Design review of a minibinder against a Rhodobacterales exonuclease domain-containing protein

Target sequence: MIQPVFIDFEASSLSPVSWPIEAGLAWLDERKVVVESRLIRPRPEWPEDDWNPASEEVHGISRSDLDDAATADDVASWLWETVAGRQLVSDAPEFDQRWLDRLLDRSGPQIDDFDRVVWQAFSDCGEVKAGRLHRVYEKRMNRPIRHRAGDDAACLCHAWLAGVGK

Starting binder sequence: MKMLFALLYYVMEFFKKKKIKVAYFVLKIFKKDEPDEESNKAVKKVQKIFEILDKEEKEFRKIIEELIELEKEYKKKQ

Backbone model:
């Protein structure tokens, strides 16, 4: 089973012109959850007026925190090399796809839905391993909502690990 | 601040949480690592509920996005 890379973004808003402000990646290295994240200095062409000040109350990232962040090109390069052709998975793929594409400044790899991936991985020839699925969703029930891309990606990866087991 | 984007966020989180709860409560009853007839039926029912919830979420988001466009047009006339 190829290990997926779980991805999450924080963004300027949820509008159609929103842009990514933080990228988080998490995956399993053997049985350890590895997490990496980066704040993103916006590209000049991204609409500044889409920055929603109320978003700061959700994720805790101030607009000025982005001024010292790595450039979008550097974050894109980091993301591309870290993912290394593995399957991308998120629990909000339509939104994360938008932000991934904007970060890469092109159509990126398809992000698959977390639920679909988990259900497919624990189903074999129409027989479903309900105990594995239960452990996944038990972990998701018990996770705190952190609203930071690294932490939220890591929560998905921990739920995946619970399903995979030993 | 745009209230309609806050509503969109709420809808997305509502459906996400509902899927998690449905799966957790149902699978807790039928949890088995070794499949049997009852657990397979239960999982198929949860999957069907997920499909319904995903469809409803898409409909809610579509309508809210239409309301966002209407608000833009209304404000252009102010």
């Amino acid at each position: 089973m190829i290990q997926p890379v779980f991805i999450d973004f924080e963004a300027s808003s949820l509008s159609p012109v929103s842009w990514p402000i933080e990228a988080g990646l998490a995956w399993l290295d053997e049985r350890k959850v590895v997490v990496e994240s980066r704040l993103i200095r916006p590209r000049p062409e991204w609409p500044e007026d889409d920055w929603n000040p109320a978003s700061e109350e959700v994720h805790g990232i101030s607009r000025s925190d982005l001024d010292d962040a790595a450039t979008a090109d550097d974050v894109a390069s980091w993301l591309w090399e870290t993912v290394a052709g593995r399957q991308l998975v998120s629990d909000a793929p339509e939104f994360d796809q938008r932000w991934l594409d904007r970060l890469l400044d092109r159509s990126g790899p398809q992000i698959d839905d977390f639920d679909r991936v988990v259900w497919q991985a624990f189903s074999d020839c129409g027989e479903v391993k309900a105990g594995r699925l239960h452990r996944v969703y038990e972990k998701r029930m018990n996770r705190p909502i952190r609203h930071r891309a690294g932490d939220d990606a890591a929560c998905l990866c921990h739920a995946w690990l619970a399903g995979v087991g030993k | 601040m745009k209230m309609l984007f806050a509503l969109l966020y709420y809808v997305m989180e509502f459906f996400k949480k509902k899927k998690i709860k449905v799966a957790y409560f149902v699978l807790k009853i039928f949890k088995k690592d070794e499949p049997d007839e009852e657990s397979n039926k239960a999982v198929k029912k949860v999957q069907k509920i997920f499909e319904i919830l995903d469809k409803e979420e898409k409909e809610f988001r579509k309508i809210i996005e239409e309301l966002i466009e209407l608000e833009k047009e209304y404000k252009k006339k102010q």

The 78-residue binder laid two helices across the target. One end of the site comprised target Leu14, Ser15 and Phe95, near the acidic Asp91 and Glu94. The other centred on target Trp119, Leu133 and Tyr137, bordered by His134, Met141 and several arginines. All structures and binding outcomes described here were computed, and none was measured in an experiment.

1. Changing binder leucine 8 to isoleucine was predicted to be tolerated, without benefit. Leu8 had only grazed target Leu14 and Phe95, and Ile8 grazed Phe95 alone, so little contact was at stake. The starting design remained the parent sequence.

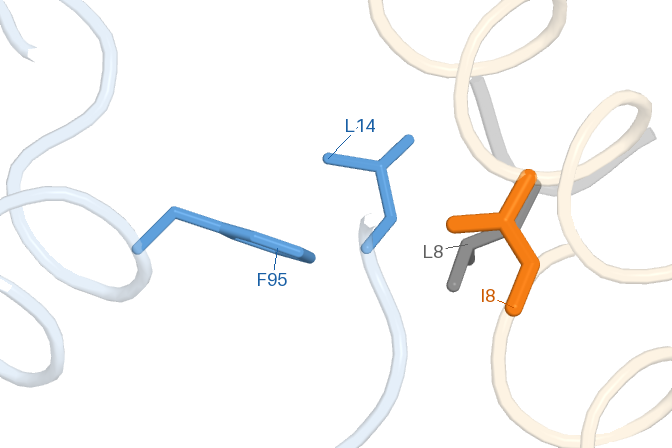
Leucine 8 (gray) to isoleucine (orange), with target Leu14 and Phe95 in blue. Each close-up shows one of several predicted models, with close polar atoms joined by dashes; the description keeps to bonds found in a majority of the models.

2. Isoleucine 20 to glutamate left predicted affinity about the same and was not kept. Ile20 had rested against target Arg140 and Met141, whereas Glu20 lay against Tyr137 and Arg140 and formed salt bridges with Arg140 and Arg143. The charge pairs may simply have offset the lost hydrophobic contact.

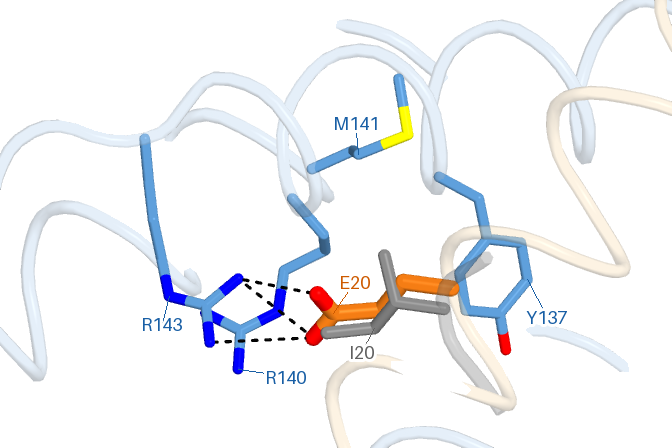
Isoleucine 20 to glutamate, with target Tyr137, Arg140, Met141 and Arg143.

3. With phenylalanine 5 to asparagine and lysine 31 to proline, the binder was predicted to bind more tightly. Asn5 exchanged the ring's packing against target Leu14 and Ser15 for a hydrogen bond to the Leu14 backbone. Pro31 gave up the lysine's contact with target His134 but may have stiffened the binder's loop. Nearby, binder Asp33 gained a salt bridge to target Arg132, and binder Asn40 a hydrogen bond to target Glu127. Neither mutation was tested alone, and both entered the parent sequence.

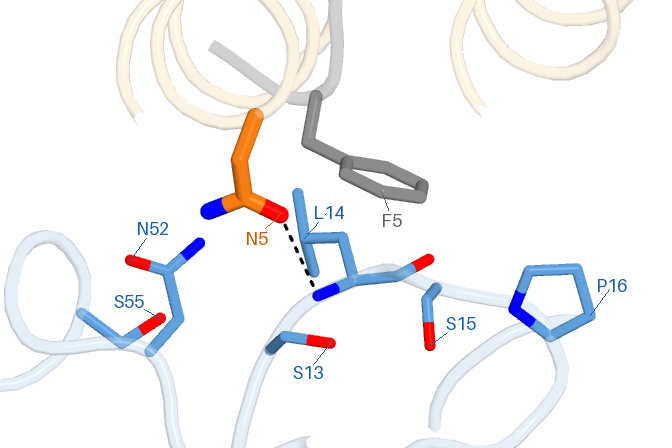
Phenylalanine 5 to asparagine, with target Ser13, Leu14, Ser15 and Ser55.

4. Leucine 27 to asparagine with lysine 32 to tryptophan was predicted to be severely damaging and was discarded. Leu27 had packed against target Leu133 and His134, while Asn27 hydrogen-bonded to His134 and lost Leu133. Trp32 kept the backbone hydrogen bond to target Gly131 and added contact with Ala130, but the recent links to Arg132 and Glu127 disappeared. Lost hydrophobic packing at position 27 was a plausible cause, though not an isolated one.

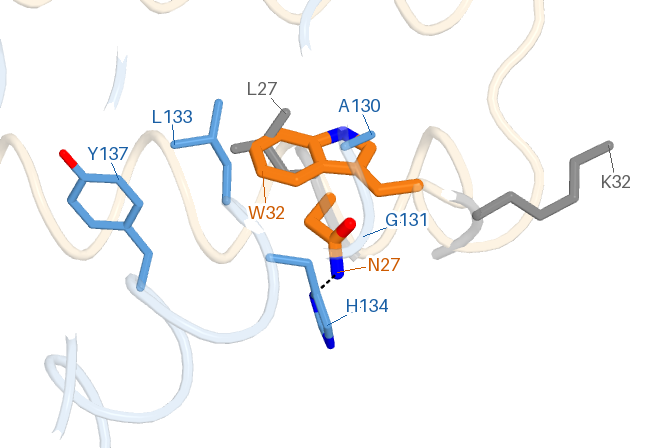
Leucine 27 to asparagine and lysine 32 to tryptophan, with target Ala130, Gly131, Leu133 and His134.

5. Lysine 72 to threonine was expected neither to help nor to hurt. Neither side chain made lasting contact with the target, and the lysine stayed.

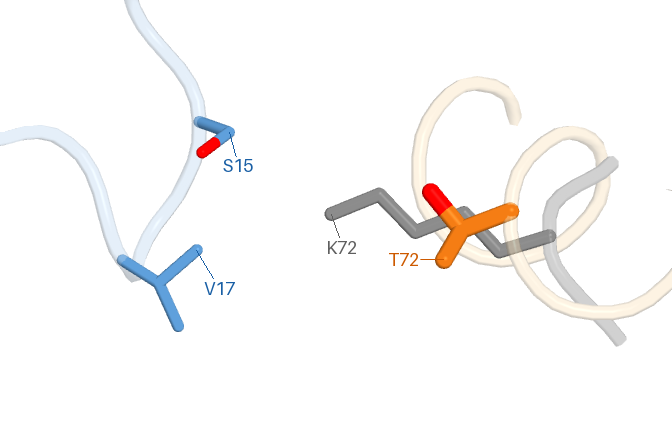
Lysine 72 to threonine, with target Ser15 and Val17.

6. The variant combining isoleucine 20 to glutamate with leucine 27 to histidine was expected to be a much weaker binder and was dropped. Glu20 again paired with target Arg140 and Arg143, and its earlier neutrality pointed to His27 as the likelier cause. The histidine kept the leucine's partners and also reached target Trp119 and Ala130, but a polar ring probably suited this largely hydrophobic patch poorly.

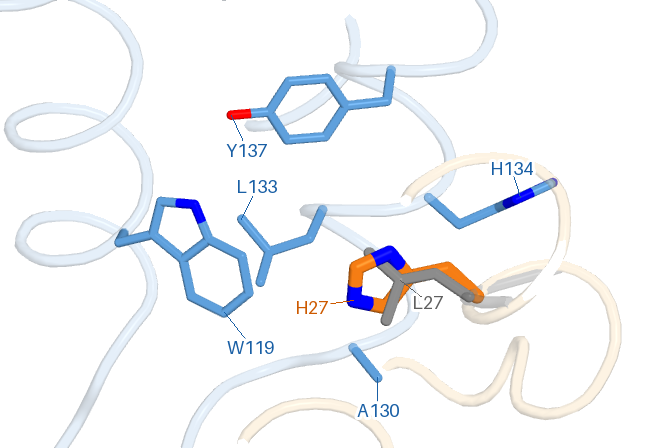
Leucine 27 to histidine, with target Trp119, Ala130, Leu133 and His134.

7. Lysine 21 to glutamine made no appreciable difference to predicted affinity and was not retained. Both side chains leaned on target Met141, suggesting that this contact did not need a positive charge.

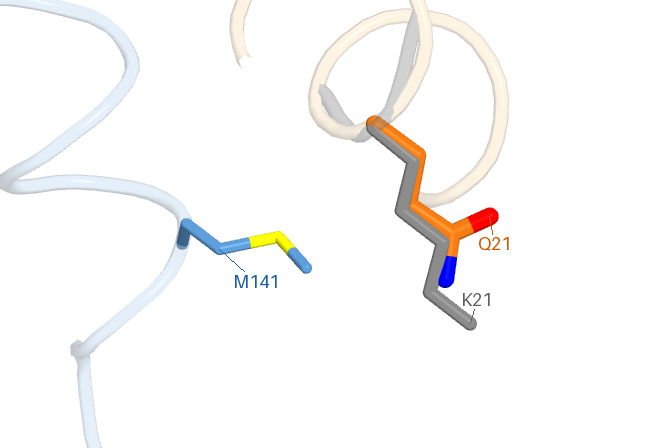
Lysine 21 to glutamine, with target Met141.

8. Arginine 61 to isoleucine was predicted to be tolerated, leaving the parent sequence unchanged. Ile61 still met target Phe95 but could not keep the salt bridge to Glu94. New bridges from binder Lys58 and Glu65 to target Glu94 and Arg98, respectively, may have compensated.

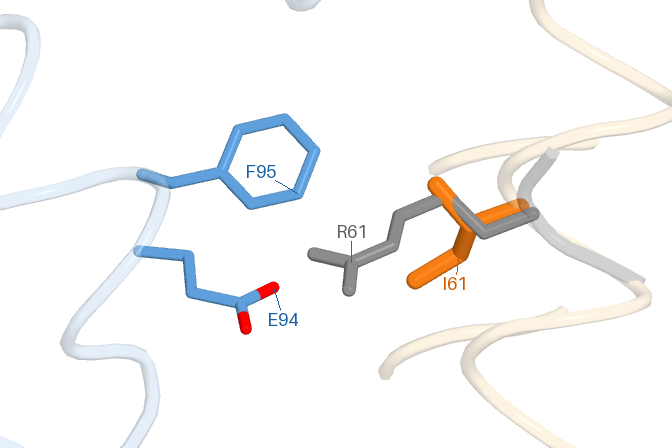
Arginine 61 to isoleucine, with target Glu94 and Phe95.

9. Valine 43 to methionine lowered predicted affinity and was rejected. Both residues sat against target Trp119 and Val128, but binder Phe50 lost its packing with Trp119, and binder Asn40 its hydrogen bond to target Glu127. The longer side chain may have displaced its neighbours.

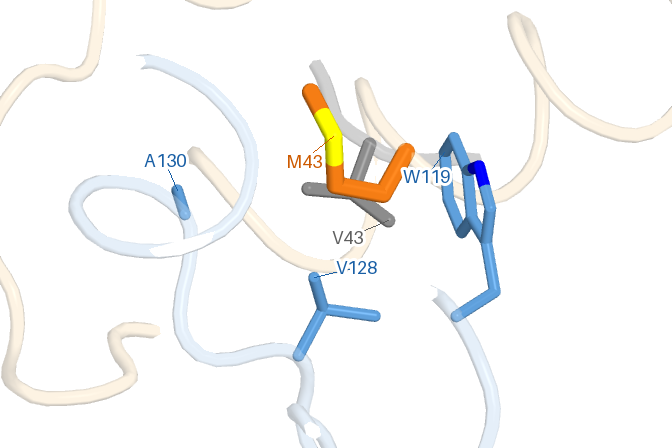
Valine 43 to methionine, with target Trp119, Val128 and Ala130.

10. Asparagine 40 to tyrosine was expected to hurt binding, so the asparagine stayed. Its amide had hydrogen-bonded to target Glu127, whereas the bulky ring only brushed Gly126 and Glu127. Binder Asp33 also lost its salt bridge to target Arg132.

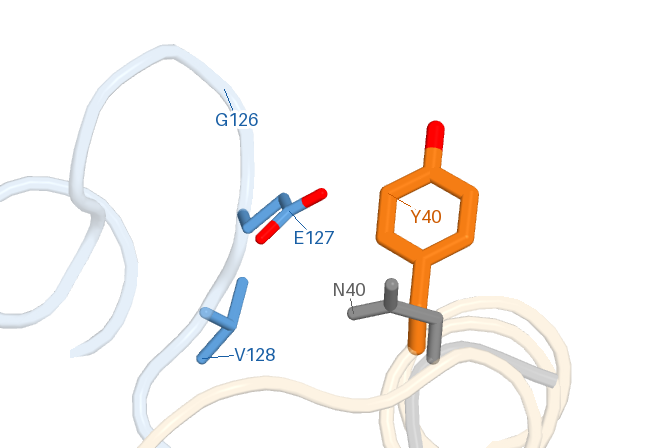
Asparagine 40 to tyrosine, with target Gly126, Glu127 and Val128.

11. Together, glutamate 13 to aspartate, valine 46 to isoleucine and phenylalanine 60 to leucine were predicted to be neutral, and none was kept. Asp13 turned glancing contacts into packing against target Ile145 and a hydrogen bond to His147. Position 46 stayed on target Trp119, and position 60 stayed off the interface. Loss of the hydrogen bond to target Glu127 may have cancelled any gain.

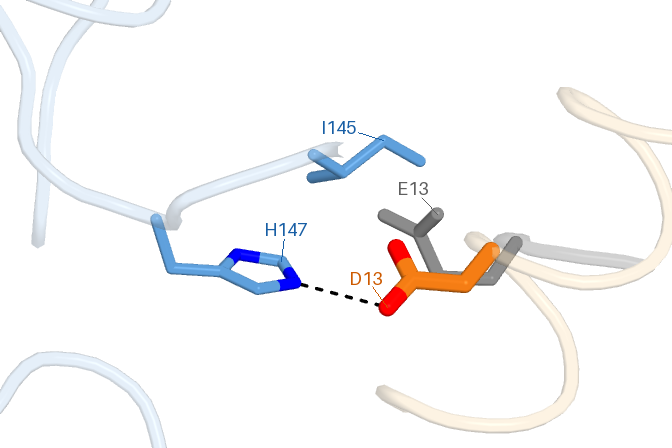
Glutamate 13 to aspartate, with target Ile145 and His147.

12. A variant carrying alanine 23 to isoleucine and lysine 58 to arginine was predicted to bind far more weakly and was set aside. Ala23 had touched only target Tyr137, while Ile23 also met Trp119 and Leu133, and binder Phe50 lost its contact with Tyr137. Arg58 gave up the lysine's marginal contact with target Glu94. Crowding at position 23 seemed the likelier explanation, although the mutations were not separated.

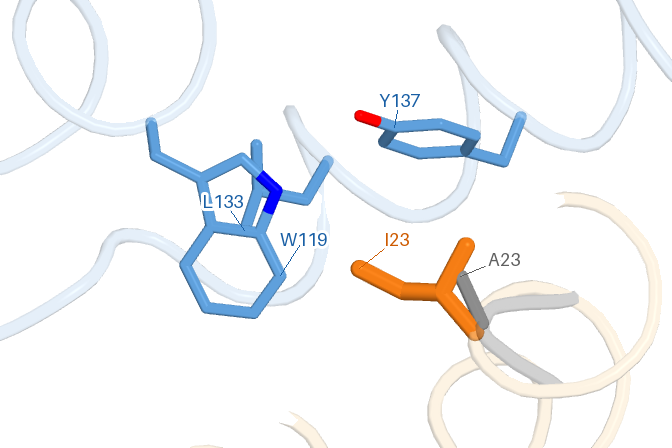
Alanine 23 to isoleucine, with target Trp119, Leu133 and Tyr137.

13. After tyrosine 24 to leucine and lysine 72 to tyrosine, predicted affinity was essentially unchanged, and the parent sequence stood. Leu24 retained target Glu138 and Met141 but lost His134 and Tyr137, suggesting that the aromatic ring was dispensable. Position 72 still had no stable partner on the target.

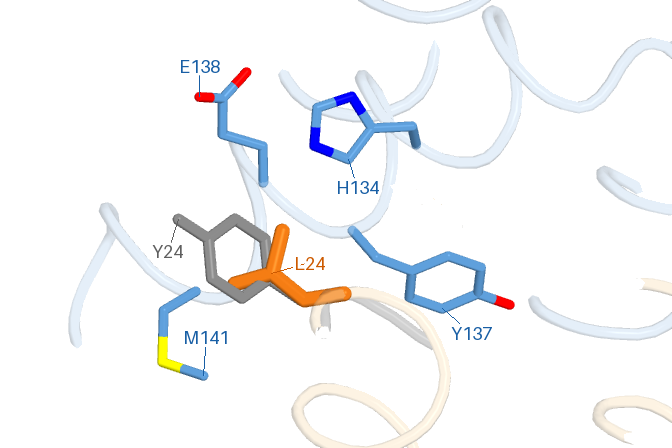
Tyrosine 24 to leucine, with target His134, Tyr137, Glu138 and Met141.

14. Isoleucine 68 to methionine was predicted to be advantageous and joined the parent sequence. Ile68 had made no consistent contact, and Met68 only just reached target Ser15, which hardly explained the gain. The effect may have been indirect, since binder Asn5 added packing against target Ser13 and a hydrogen bond to Ser55, and binder Tyr9 met target Val58. The last two contacts had, however, also appeared in neutral variants.

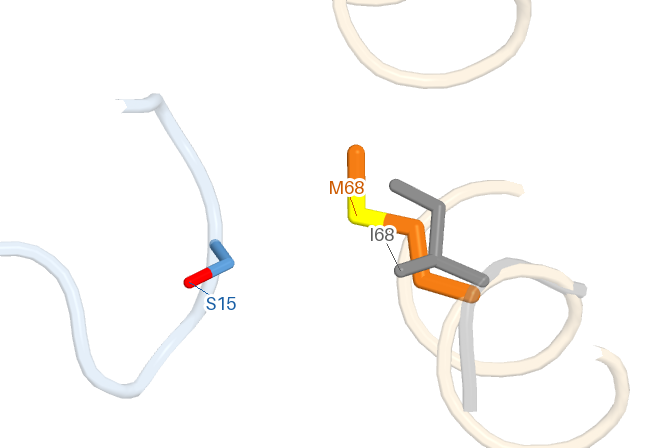
Isoleucine 68 to methionine, with target Ser15.

15. Isoleucine 20 to alanine with alanine 23 to valine was expected to give a weaker binder and was not carried forward. Ala20 kept target Arg140 and Met141 and added Tyr137. Val23 reached beyond target Tyr137 to Trp119 and Leu133, while binder Leu27 and Val43 lost target His134 and Trp119, respectively. This again suggested crowding, though shrinking residue 20 may have contributed.

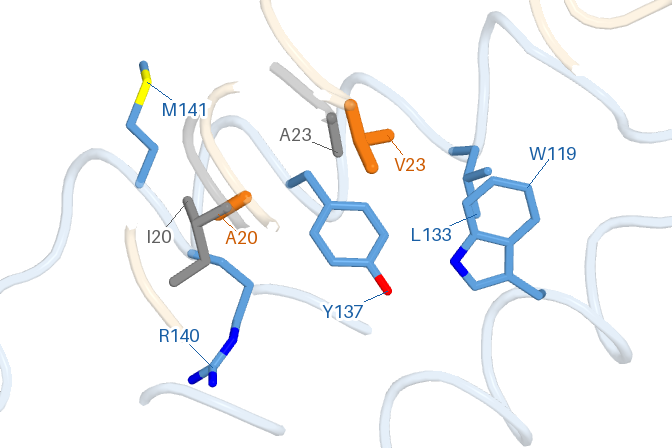
Isoleucine 20 to alanine and alanine 23 to valine, with target Trp119, Leu133, Tyr137, Arg140 and Met141.

16. With phenylalanine 50 to asparagine, predicted affinity was much lower, and the phenylalanine was retained. Its ring had spanned target Asp115, Trp119 and Tyr137, whereas Asn50 scarcely reached Trp119. A small polar amide apparently could not replace that broad aromatic surface.

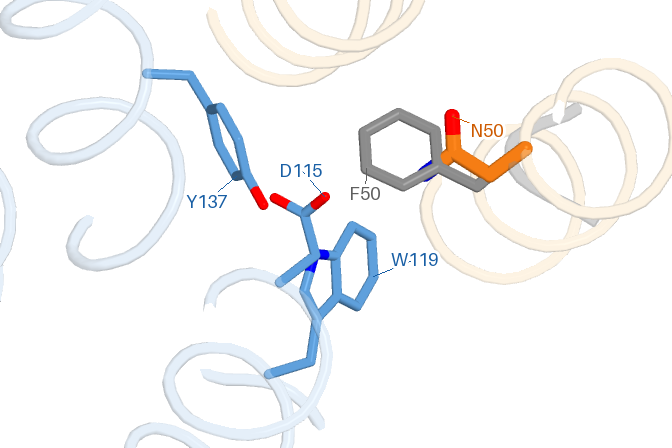
Phenylalanine 50 to asparagine, with target Asp115, Trp119 and Tyr137.

17. Methionine 12 to isoleucine, alanine 23 to leucine and leucine 27 to glutamate were jointly predicted to be highly damaging and were discarded. Positions 12 and 23 kept their respective contacts with target Phe95 and Tyr137. Glu27 lay against target Ala130 and His134 but lost Leu133. A charge beside the hydrophobic patch, extra bulk at position 23, or both could have been responsible.

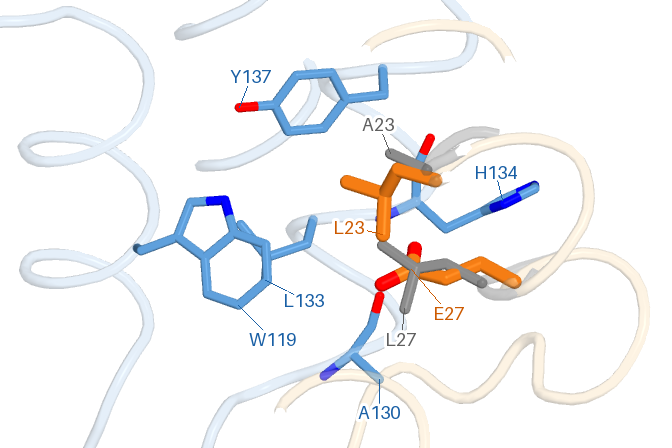
Leucine 27 to glutamate and alanine 23 to leucine, with target Ala130, Leu133, His134 and Tyr137.

18. The variant with leucine 8 to methionine, arginine 61 to isoleucine and isoleucine 63 to lysine was expected to be a stronger binder and became the parent sequence. Met8 packed against target Leu14 and Phe95, as Leu8 by then did. Ile61 kept target Phe95 without the Glu94 salt bridge, position 63 remained off the interface, and binder Asp33 gained packing against target Arg132. These contacts did not clearly explain the gain, and Ile61 alone had been neutral in an earlier parent sequence.

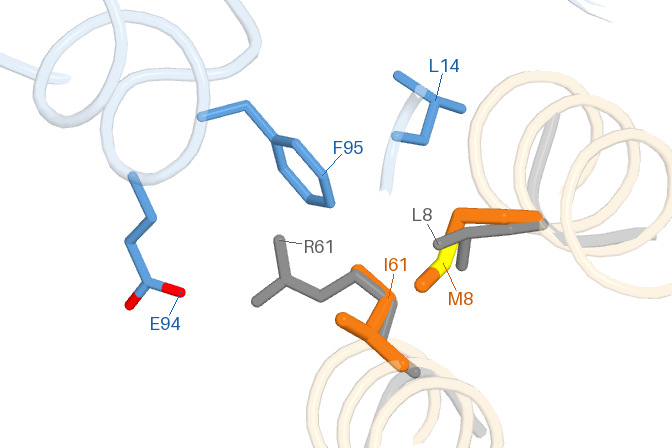
Leucine 8 to methionine and arginine 61 to isoleucine, with target Leu14, Glu94 and Phe95.

Variant 18 was the best design overall and was predicted to bind far more tightly than the start. It carried Asn5, Met8, Pro31, Ile61, Lys63 and Met68, and its interface was modelled with confidence.

Final binder sequence: MKMLNALMYYVMEFFKKKKIKVAYFVLKIFPKDEPDEESNKAVKKVQKIFEILDKEEKEFIKKIEELMELEKEYKKKQ

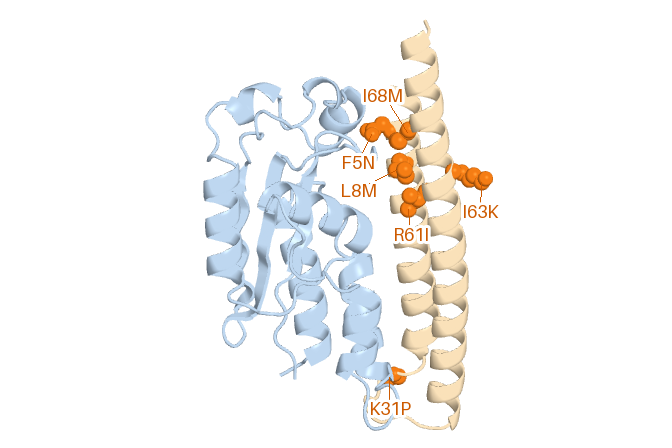
The final complex, with the target pale blue, the binder pale orange and the side chains that differ from the start as orange spheres.

The predictions favored a closely fitted hydrophobic face over target Trp119, Leu133 and Tyr137, formed by aromatic Phe50, aliphatic Leu27, compact Val43 and small Ala23 on the binder. They disfavored a small polar residue at 50 and a longer one at 43. Every variant with a polar residue at 27 or a larger one at 23 also had lower predicted affinity, even when contacts were added, although each carried other mutations.

Around that core, the predictions favored a hydrogen-bonding asparagine over tyrosine at binder position 40, facing target Glu127. They also favored Asn5, bonded to the target Leu14 backbone, in combination with Pro31, and a methionine at 68 near target Ser15. The best design covered target Phe95 with nonpolar side chains at 8, 12 and 61. Binder positions 20, 21, 24 and 72 accepted some substitutions, and extra salt bridges from position 20 brought no predicted advantage.